Editing a nanobody against a DUF4258 protein

The surface this nanobody covered, on a DUF4258 domain-containing protein from Chromatiaceae, ran from a helix across neighboring strands to a polar loop. Much of it was hydrophobic, with charged side chains and backbone groups offering partners for hydrogen bonds. All structures and binding outcomes here were computed, and none was measured.

Target sequence: MSSHAEEEMLDDNLERKDIENAILKGKIDKKMAHDERGTRYRIEGPVRDGRLIHVICRFRENSNLIIITVYAL

Starting nanobody, numbered sequentially along the chain: QVQLVETGGGLVQAGGSLRLSCAASGNISGIAIMGWFRQAPGKQRELVAAIFAGGNTFYADSVKGRFTISRDNTKGSVYLQMNSLKPEDTAVYYCAAYRFDSGYGLYDYWGRGTQVTVSS

Here is the predicted structure of the unmutated complex.
């Protein structure tokens, strides 16, 4: 996870468990245009306090799922 | 610590069907996403279909309406039913699983792939 994503989590009062819940119960709701670093996907999912959040990520080959940014709606 | 084995690939004529299976074993608790990727010669690997632990699915636009992903939660197996196959579906198909680890990311696990060839 990037340091920018960690700052966004603090700004939106999100914890790791919120990200995990949003991914577990979430869905890919947007596929973004491909760039040199690969296709980005948006996962939308719920957190415990009733908010929906977006997780912007890449599914890289032979790498972990890379979380680029996270924000609440 | 998650092992994935694909089966069901092969040669099929355009318009035909195939069903891919992916058997998962090992530490399969904590898998949040399973899916199928494919890679044609000279192209980058692309996400074809995914299924989330909560049951939501995703399909690439090129396969919507033709492919169906499903999962057997008790066995950790995932399936891809491929109908109305086209020559452009020709690729190596890889099963993937994304499992939570101790960090904020998900660790990926991959099968060895199974070849799907669609002749015209």
């Amino acid at each position: 996870m990037s340091s920018h994503a960690e700052e966004e989590m603090l700004d939106d009062n999100l914890e790791r468990k919120d990200i995990e819940n949003a991914i577990l119960k979430g869905k890919i709701d947007k596929k973004m245009a491909h760039d040199e670093r690969g296709t980005r996907y948006r996962i939308e999912g719920p957190v415990r306090d009733g908010r929906l959040i977006h997780v912007i990520c890449r599914f890289r080959e032979n790498s972990n799922l890379i979380i680029i940014t996270v924000y609440a709606l | 610590q998650v092992q994935l084995v694909e089966t069901g690939g092969g040669l099929v004529q355009a318009g035909g069907s195939l069903r891919l299976s992916c058997a998962a074993s090992g530490n399969i608790s904590g898998i949040a996403i399973m899916g199928w990727f494919r890679q044609a010669p000279g192209k980058q690997r692309e996400l074809v279909a995914a299924i989330f632990a909560g049951g939501n699915t995703f399909y690439a636009d090129s396969v919507k309406g033709r492919f169906t992903i499903s999962r057997d939660n008790t066995k950790g197996s995932v399936y891809l039913q491929m109908n109305s196959l086209k020559p452009e579906d020709t690729a190596v198909y890889y099963c993937a699983a994304y499992r939570f680890d101790s960090g904020y990311g998900l660790y990926d696990y991959w099968g060895r792939g199974t070849q799907v060839t669609v002749s015209s």

In the starting model, the binder's first two binding loops, CDR1 and CDR2, met the target around Ile23 to Ile28. The third, CDR3, stretched from target Arg16 to Leu65, and framework residues covered target Tyr41 and Phe59. Each candidate was compared with the baseline, meaning the best design up to that point.

The first candidate combined I33P in CDR1 with S102D in CDR3, which rendered the binder far less sticky toward the target in the prediction. Binder Ile33 had rested against target Ile23 and Phe59, while Ser102 only grazed target Arg16. No reliable complex emerged afterward. Proline is shorter than isoleucine and restricts the backbone, so it may have disturbed the hydrophobic fit.

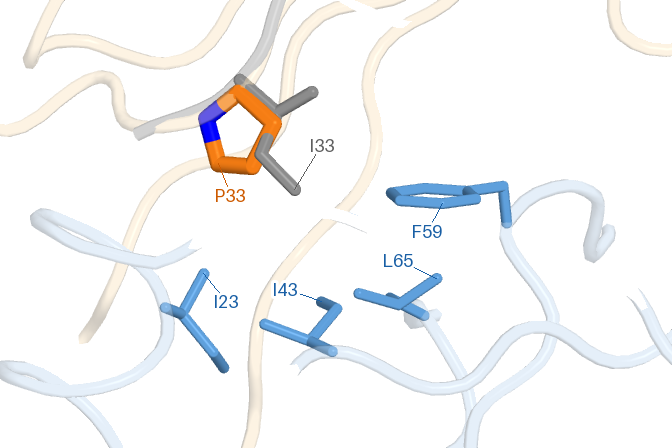
I33P beside target Ile23, Ile43, Phe59 and Leu65, with the old side chain gray, the new one orange and the target's residues blue. Dashes in these pictures mark polar contacts in a single prediction; the text counts only contacts that most of the models share.

Modeling suggested that, upon F52Y in CDR2 with Y98F and Y107F in CDR3, the binder lost much of its affinity. Binder Phe52 had lain against target Gly26, Lys27, Ile28 and Ile43, Tyr98 against target Phe59 and Leu65, and Tyr107 against target Asn64. The edited binder could not be placed with confidence. Burying a new hydroxyl at position 52 was one possible cost.

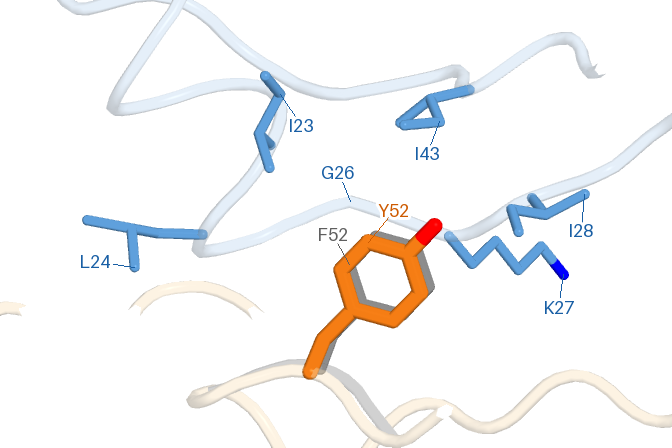
F52Y near target Ile23, Gly26, Lys27, Ile28 and Ile43.

In the variant with F100H and S102V, both in CDR3, the predicted bond with the target was weaker than in the baseline. Binder Phe100 had covered Glu20, Ile23 and Leu24 on the target helix, but the more polar histidine kept only Glu20, plausibly leaving a greasy patch bare. Val102 found no lasting partner, and binder Asn56 stopped packing against target Gly26.

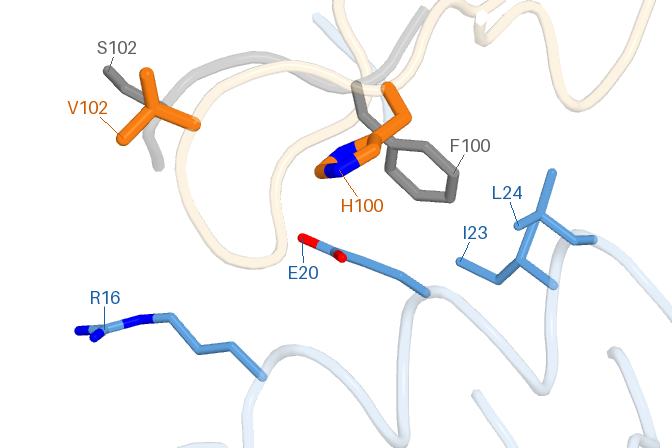
F100H and S102V with target Arg16, Glu20, Ile23 and Leu24.

The CDR3 edits Y98L and Y104S made the modeled binder much less sticky. Leu98 still reached target Phe59 and Leu65, while Ser104 gave up tyrosine's faint contact with target Met1 and Glu6. Binder Ile33, Asn56 and Leu106 also lost their packing against target Phe59, Gly26 and Ile23, respectively, suggesting a wider loosening of the interface.

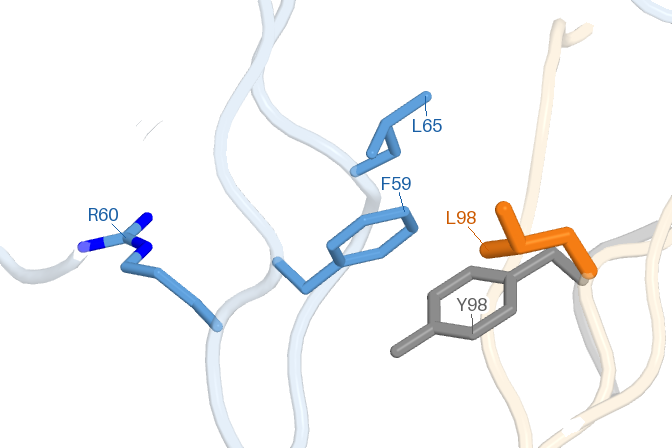
Y98L beside target Phe59, Arg60 and Leu65.

With Y98W, D101M and L106R in CDR3, the binder was computed to lose affinity. Trp98 stayed on target Phe59 and Leu65, and Met101 brushed target Glu20. The clearest loss came at binder Leu106, which had nestled against target Ile23 and Leu65 and hydrogen bonded to the latter, backbone to backbone. Arginine only skimmed target Asn62, probably because its charge suited that oily site poorly.

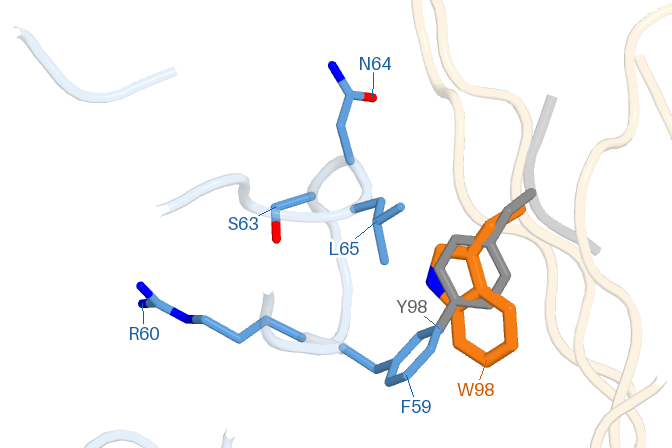
Y98W near target Phe59, Asn64 and Leu65.

For the candidate carrying D101S and Y107K in CDR3, predicted binding was stronger, and it became the baseline. Binder Asp101 had had no steady partner, whereas serine lightly touched target Arg16. Lys107 kept only a trace of tyrosine's contact with target Asn64. These small changes did not explain the gain.

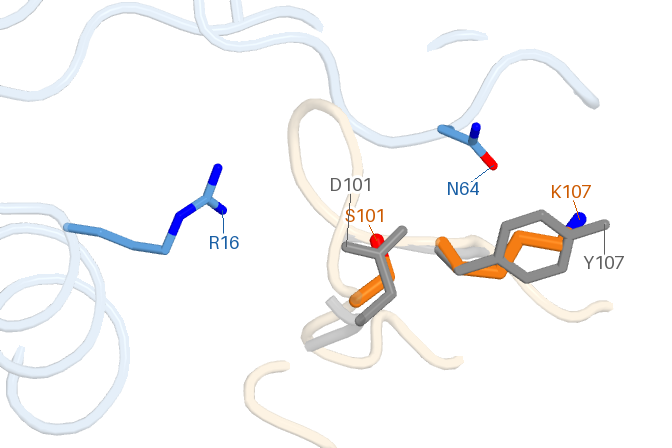
Y107K and D101S with target Arg16 and Asn64.

A32M and I33R in CDR1, together with Y98V, left the binder far less sticky in the model. Binder Ala32 had sat at the edge of target Ile23 and Leu24, while Ile33 and Tyr98 between them covered target Ile23, Phe59 and Leu65. No dependable bound arrangement remained. Putting a charge against this hydrophobic surface while removing a large ring was a likely cause.

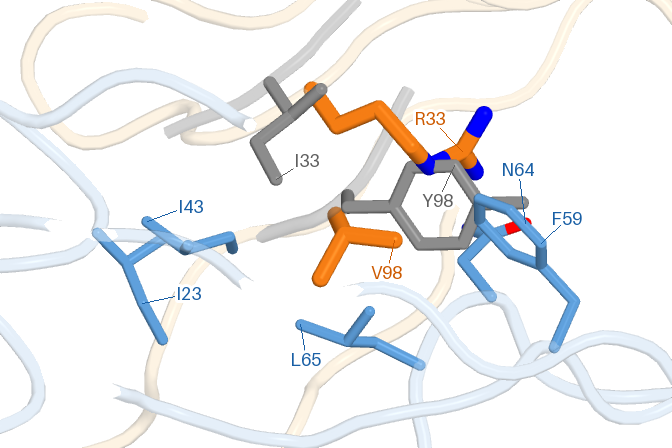
I33R and Y98V near target Ile23, Ile43, Phe59 and Leu65.

Upon G103Q and Y104I in CDR3, modeling indicated that the binder retained about the same affinity, and the baseline stood. Gln103 kept glycine's hydrogen bond to target Arg16, which used the binder's backbone and so needed no particular side chain. Ile104 leaned on target Met1, as tyrosine did in the baseline.

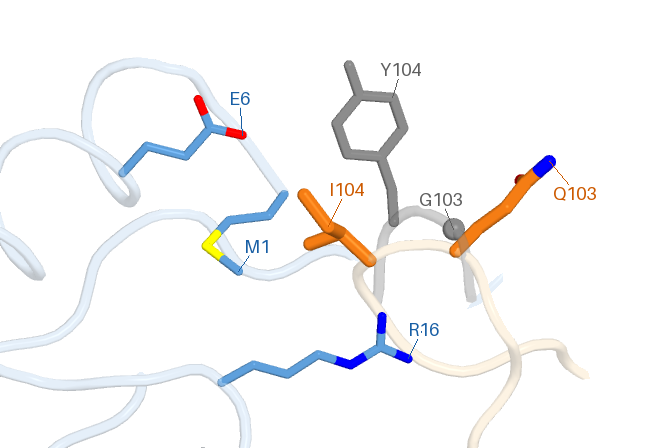
Y104I and G103Q with target Met1, Glu6 and Arg16.

In the N56Y and G103H variant, the computed bond was far weaker than in the baseline. Asn56, in CDR2, had hydrogen bonded to the backbone of target Lys25 and Gly26. Tyrosine instead lay along target Lys27 and Ile28, bonding to the backbone of Ile28. His103 preserved the link to target Arg16, so the loss of asparagine's short polar reach seemed the likelier explanation.

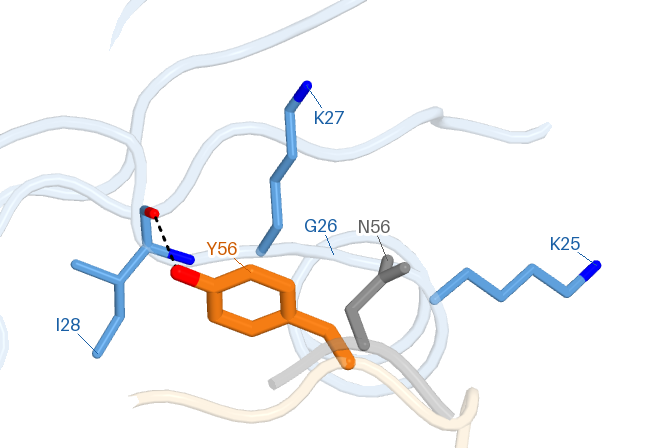
N56Y beside target Lys25, Gly26, Lys27 and Ile28.

Y104L and D108A, both in CDR3, were predicted to render the binder stickier, and both were carried forward. Where Tyr104 had rested on target Met1, leucine also reached Met9 and Ile67. Ala108 kept a backbone hydrogen bond to target Asn64 but shed aspartate's bonds to the backbone of target Asn62, Ser63 and Asn64. Binder Arg45 also lost its salt bridge to target Glu61. Better hydrophobic packing may have outweighed these polar losses.

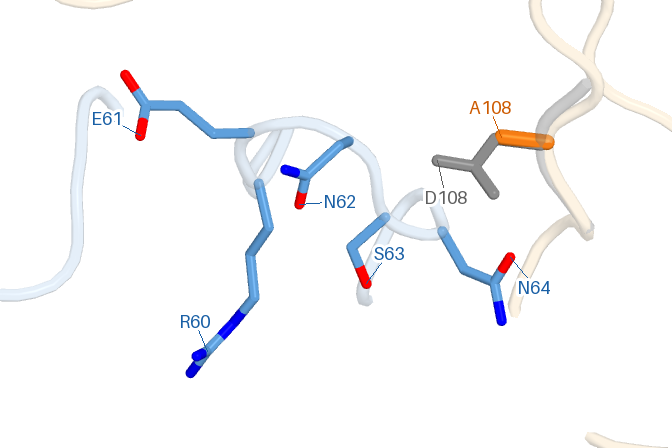
D108A beside the target stretch from Arg60 to Asn64.

Modeling suggested that affinity held roughly level upon A32I and F100G, and neither was kept. Removing the binder's Phe100 ring largely uncovered target Glu20, Ile23 and Leu24, but Ile32 now covered those same residues, apparently standing in from another loop. Hydrogen bonds shifted too, with gains at target Glu61 and Ser63 and losses at Lys25 and Arg16.

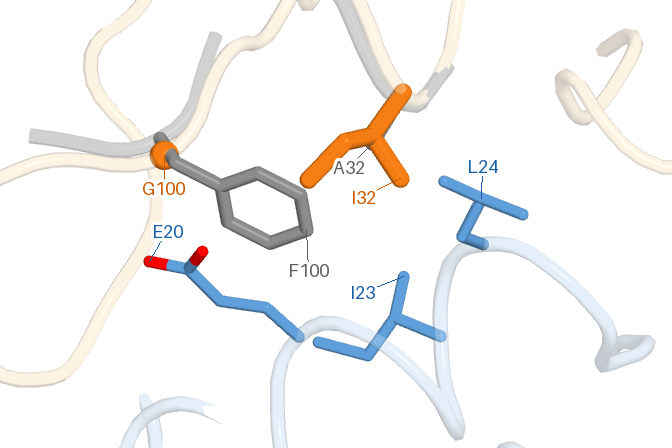
A32I and F100G with target Glu20, Ile23 and Leu24.

With Y98F, R99E and A108G in CDR3, the modeled bond was stronger, and this candidate became the baseline. Phe98 kept tyrosine's place on target Phe59 and Leu65, position 99 still had no steady contact, and Gly108 retained the backbone bond to target Asn64. Framework Trp110 gained a hydrogen bond to the backbone of target Ser63. Glycine may have let the binder settle against the target loop, though no edit was tested alone.

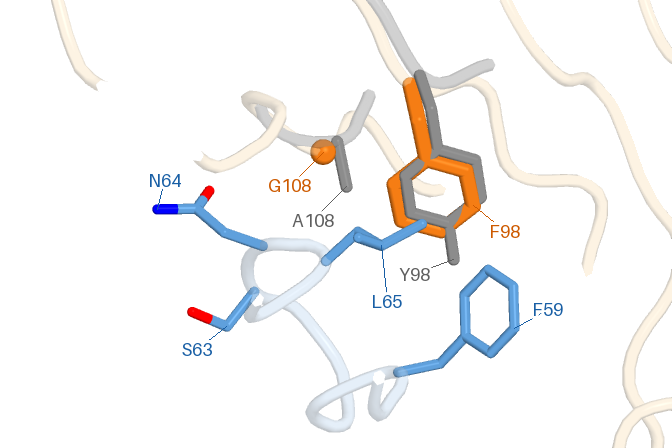
Y98F and A108G near target Phe59, Ser63, Asn64 and Leu65.

F58Y in CDR2 and G108D made the binder much less sticky in the calculation. Tyr58 met target Ile28 and Tyr41 just as phenylalanine had. Asp108, however, lost the backbone bond to target Asn64 and only skirted that stretch. Binder Arg45 and Trp110 lost contacts with target Asn62, and Leu47 left target Phe59, although Leu104 gained target Arg16. Aspartate's bulk or charge may have unsettled the fit near target Glu61.

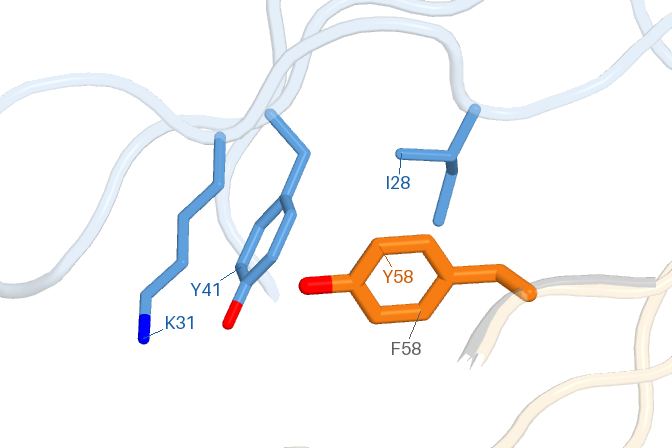
F58Y beside target Ile28, Lys31 and Tyr41.

Upon F58G and G108A, the binder's predicted affinity fell sharply. Glycine at position 58 had no side chain to cover target Ile28 and Tyr41. Ala108 kept the backbone bond to target Asn64, and binder Gln39 gained a hydrogen bond to target Glu61. The missing ring was the most visible loss, but the return to alanine could also have contributed.

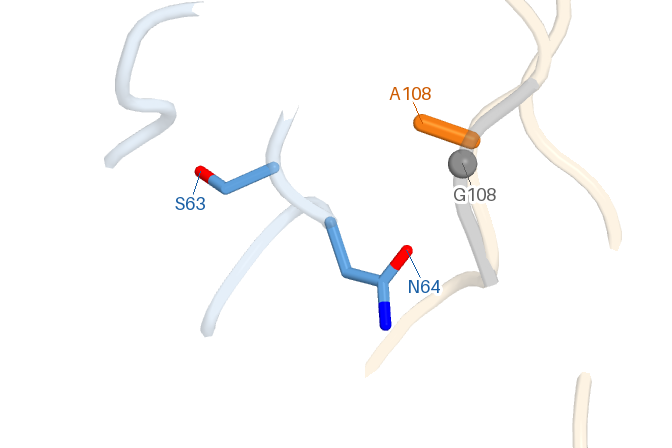
G108A with target Ser63 and Asn64.

In the F52T and F100L variant, binding was expected to be far weaker than in the baseline. Binder Phe52 had spanned target Ile23, Gly26, Lys27, Ile28 and Ile43, whereas threonine offered only a hydrogen bond to the Gly26 backbone. Leu100 held target Glu20 and Leu24 but missed Ile23. New packing between binder Ala32 and target Leu24 apparently could not replace so much aromatic surface.

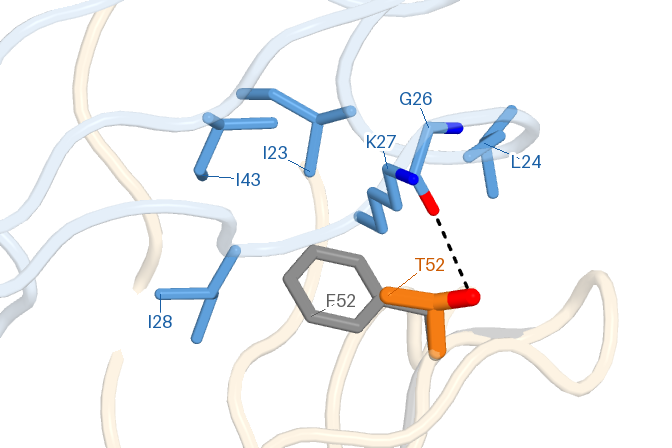
F52T near target Ile23, Gly26, Lys27, Ile28 and Ile43.

F58S and L104F left the modeled binder about as sticky as before, so the baseline was unchanged. Ser58 lost the ring's contact with target Tyr41 but stayed on Ile28 and hydrogen bonded to its backbone. Phe104 added target Ala5 to leucine's partners. Binder Glu46 gained a salt bridge to target Lys31 and Leu47 a backbone bond to target Tyr41, while some packing on target Phe59 and Gly26 disappeared. Gains and losses seemed to cancel.

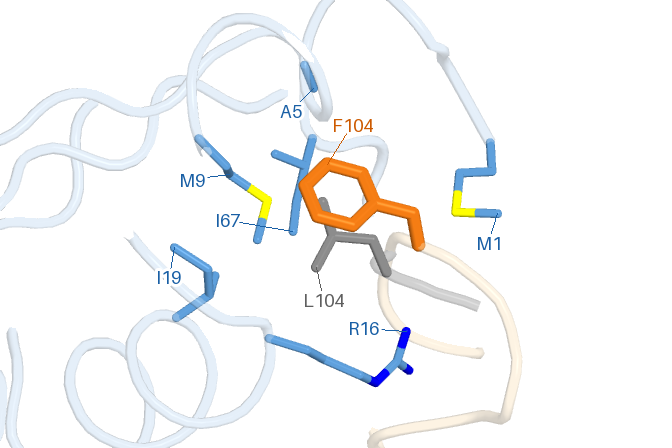
L104F beside target Met1, Ala5, Met9 and Ile67.

Modeling indicated that the binder lost affinity upon F52W and S102Q. Tryptophan kept target Lys27, Ile28 and Ile43, reached Leu24 and bonded to the Ile23 backbone. Yet binder Ile33 came off target Ile23, and binder Gly54 and Asn56 lost hydrogen bonds to the backbone of target Leu24 and Lys25, as though the larger ring had wedged its neighbors away. Gln102 also lacked the backbone bond that serine by then made to target Arg16.

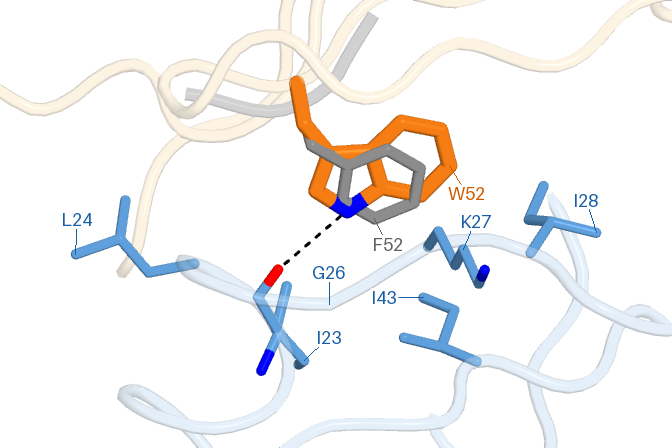
F52W near target Ile23, Leu24, Lys27, Ile28 and Ile43.

For the S101H and S102D candidate, the predicted bond was about as strong as in the baseline, and the edits were not retained. Both new residues hydrogen bonded to target Arg16 through their backbones, as the serines had, which may explain why such different side chains mattered so little.

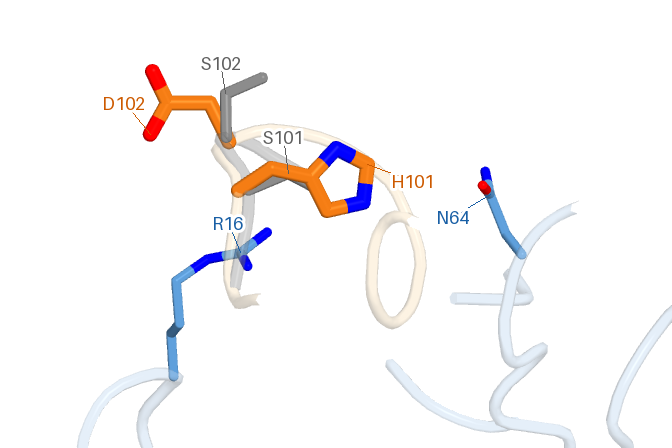
S101H and S102D with target Arg16 and Asn64.

The best design overall carried Y98F, R99E, D101S, Y104L, Y107K and D108G, all in CDR3. It was predicted to bind far better than the starting nanobody, with a confidently modeled interface.

Final sequence: QVQLVETGGGLVQAGGSLRLSCAASGNISGIAIMGWFRQAPGKQRELVAAIFAGGNTFYADSVKGRFTISRDNTKGSVYLQMNSLKPEDTAVYYCAAFEFSSGLGLKGYWGRGTQVTVSS

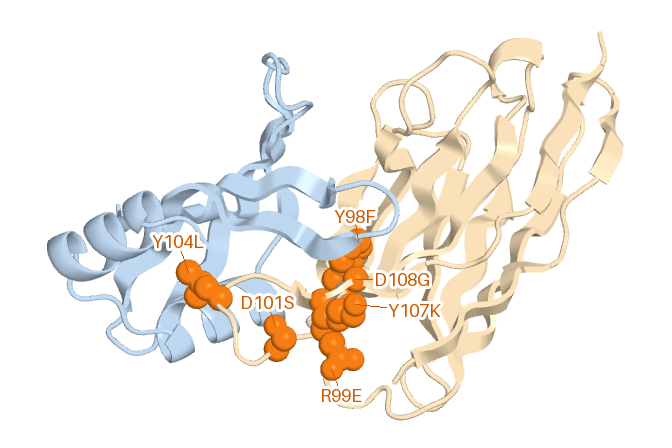
The whole final complex, with the target pale blue, the binder pale orange and side chains that differ from the start shown as orange spheres.

The predictions favored a binder that covered the target's hydrophobic surface with well-sized nonpolar side chains: Ile33 on target Ile23, Phe52 across target Ile23, Ile28 and Ile43, Phe98 on target Phe59 and Leu65, and Leu106 on target Ile23 and Leu65. Leucine or phenylalanine at binder position 104 extended that cover to target Met9 and Ile67. Binder Phe58 and Phe100 gave way without clear cost only when other contacts appeared to compensate.

Around this core, the models favored hydrogen bonds involving backbone: binder Gly54 and Asn56 with target Leu24 to Gly26, binder positions 101 to 103, where varied side chains were tolerated, with target Arg16, and a small residue at 108, preferably glycine, with target Asn64. They disfavored candidates with proline or arginine at binder position 33, arginine at 106, a smaller aliphatic residue at 98, tyrosine at 56, or a smaller, larger or more polar replacement for Phe52. Because the edits always came in groups, each of these preferences remained an inference.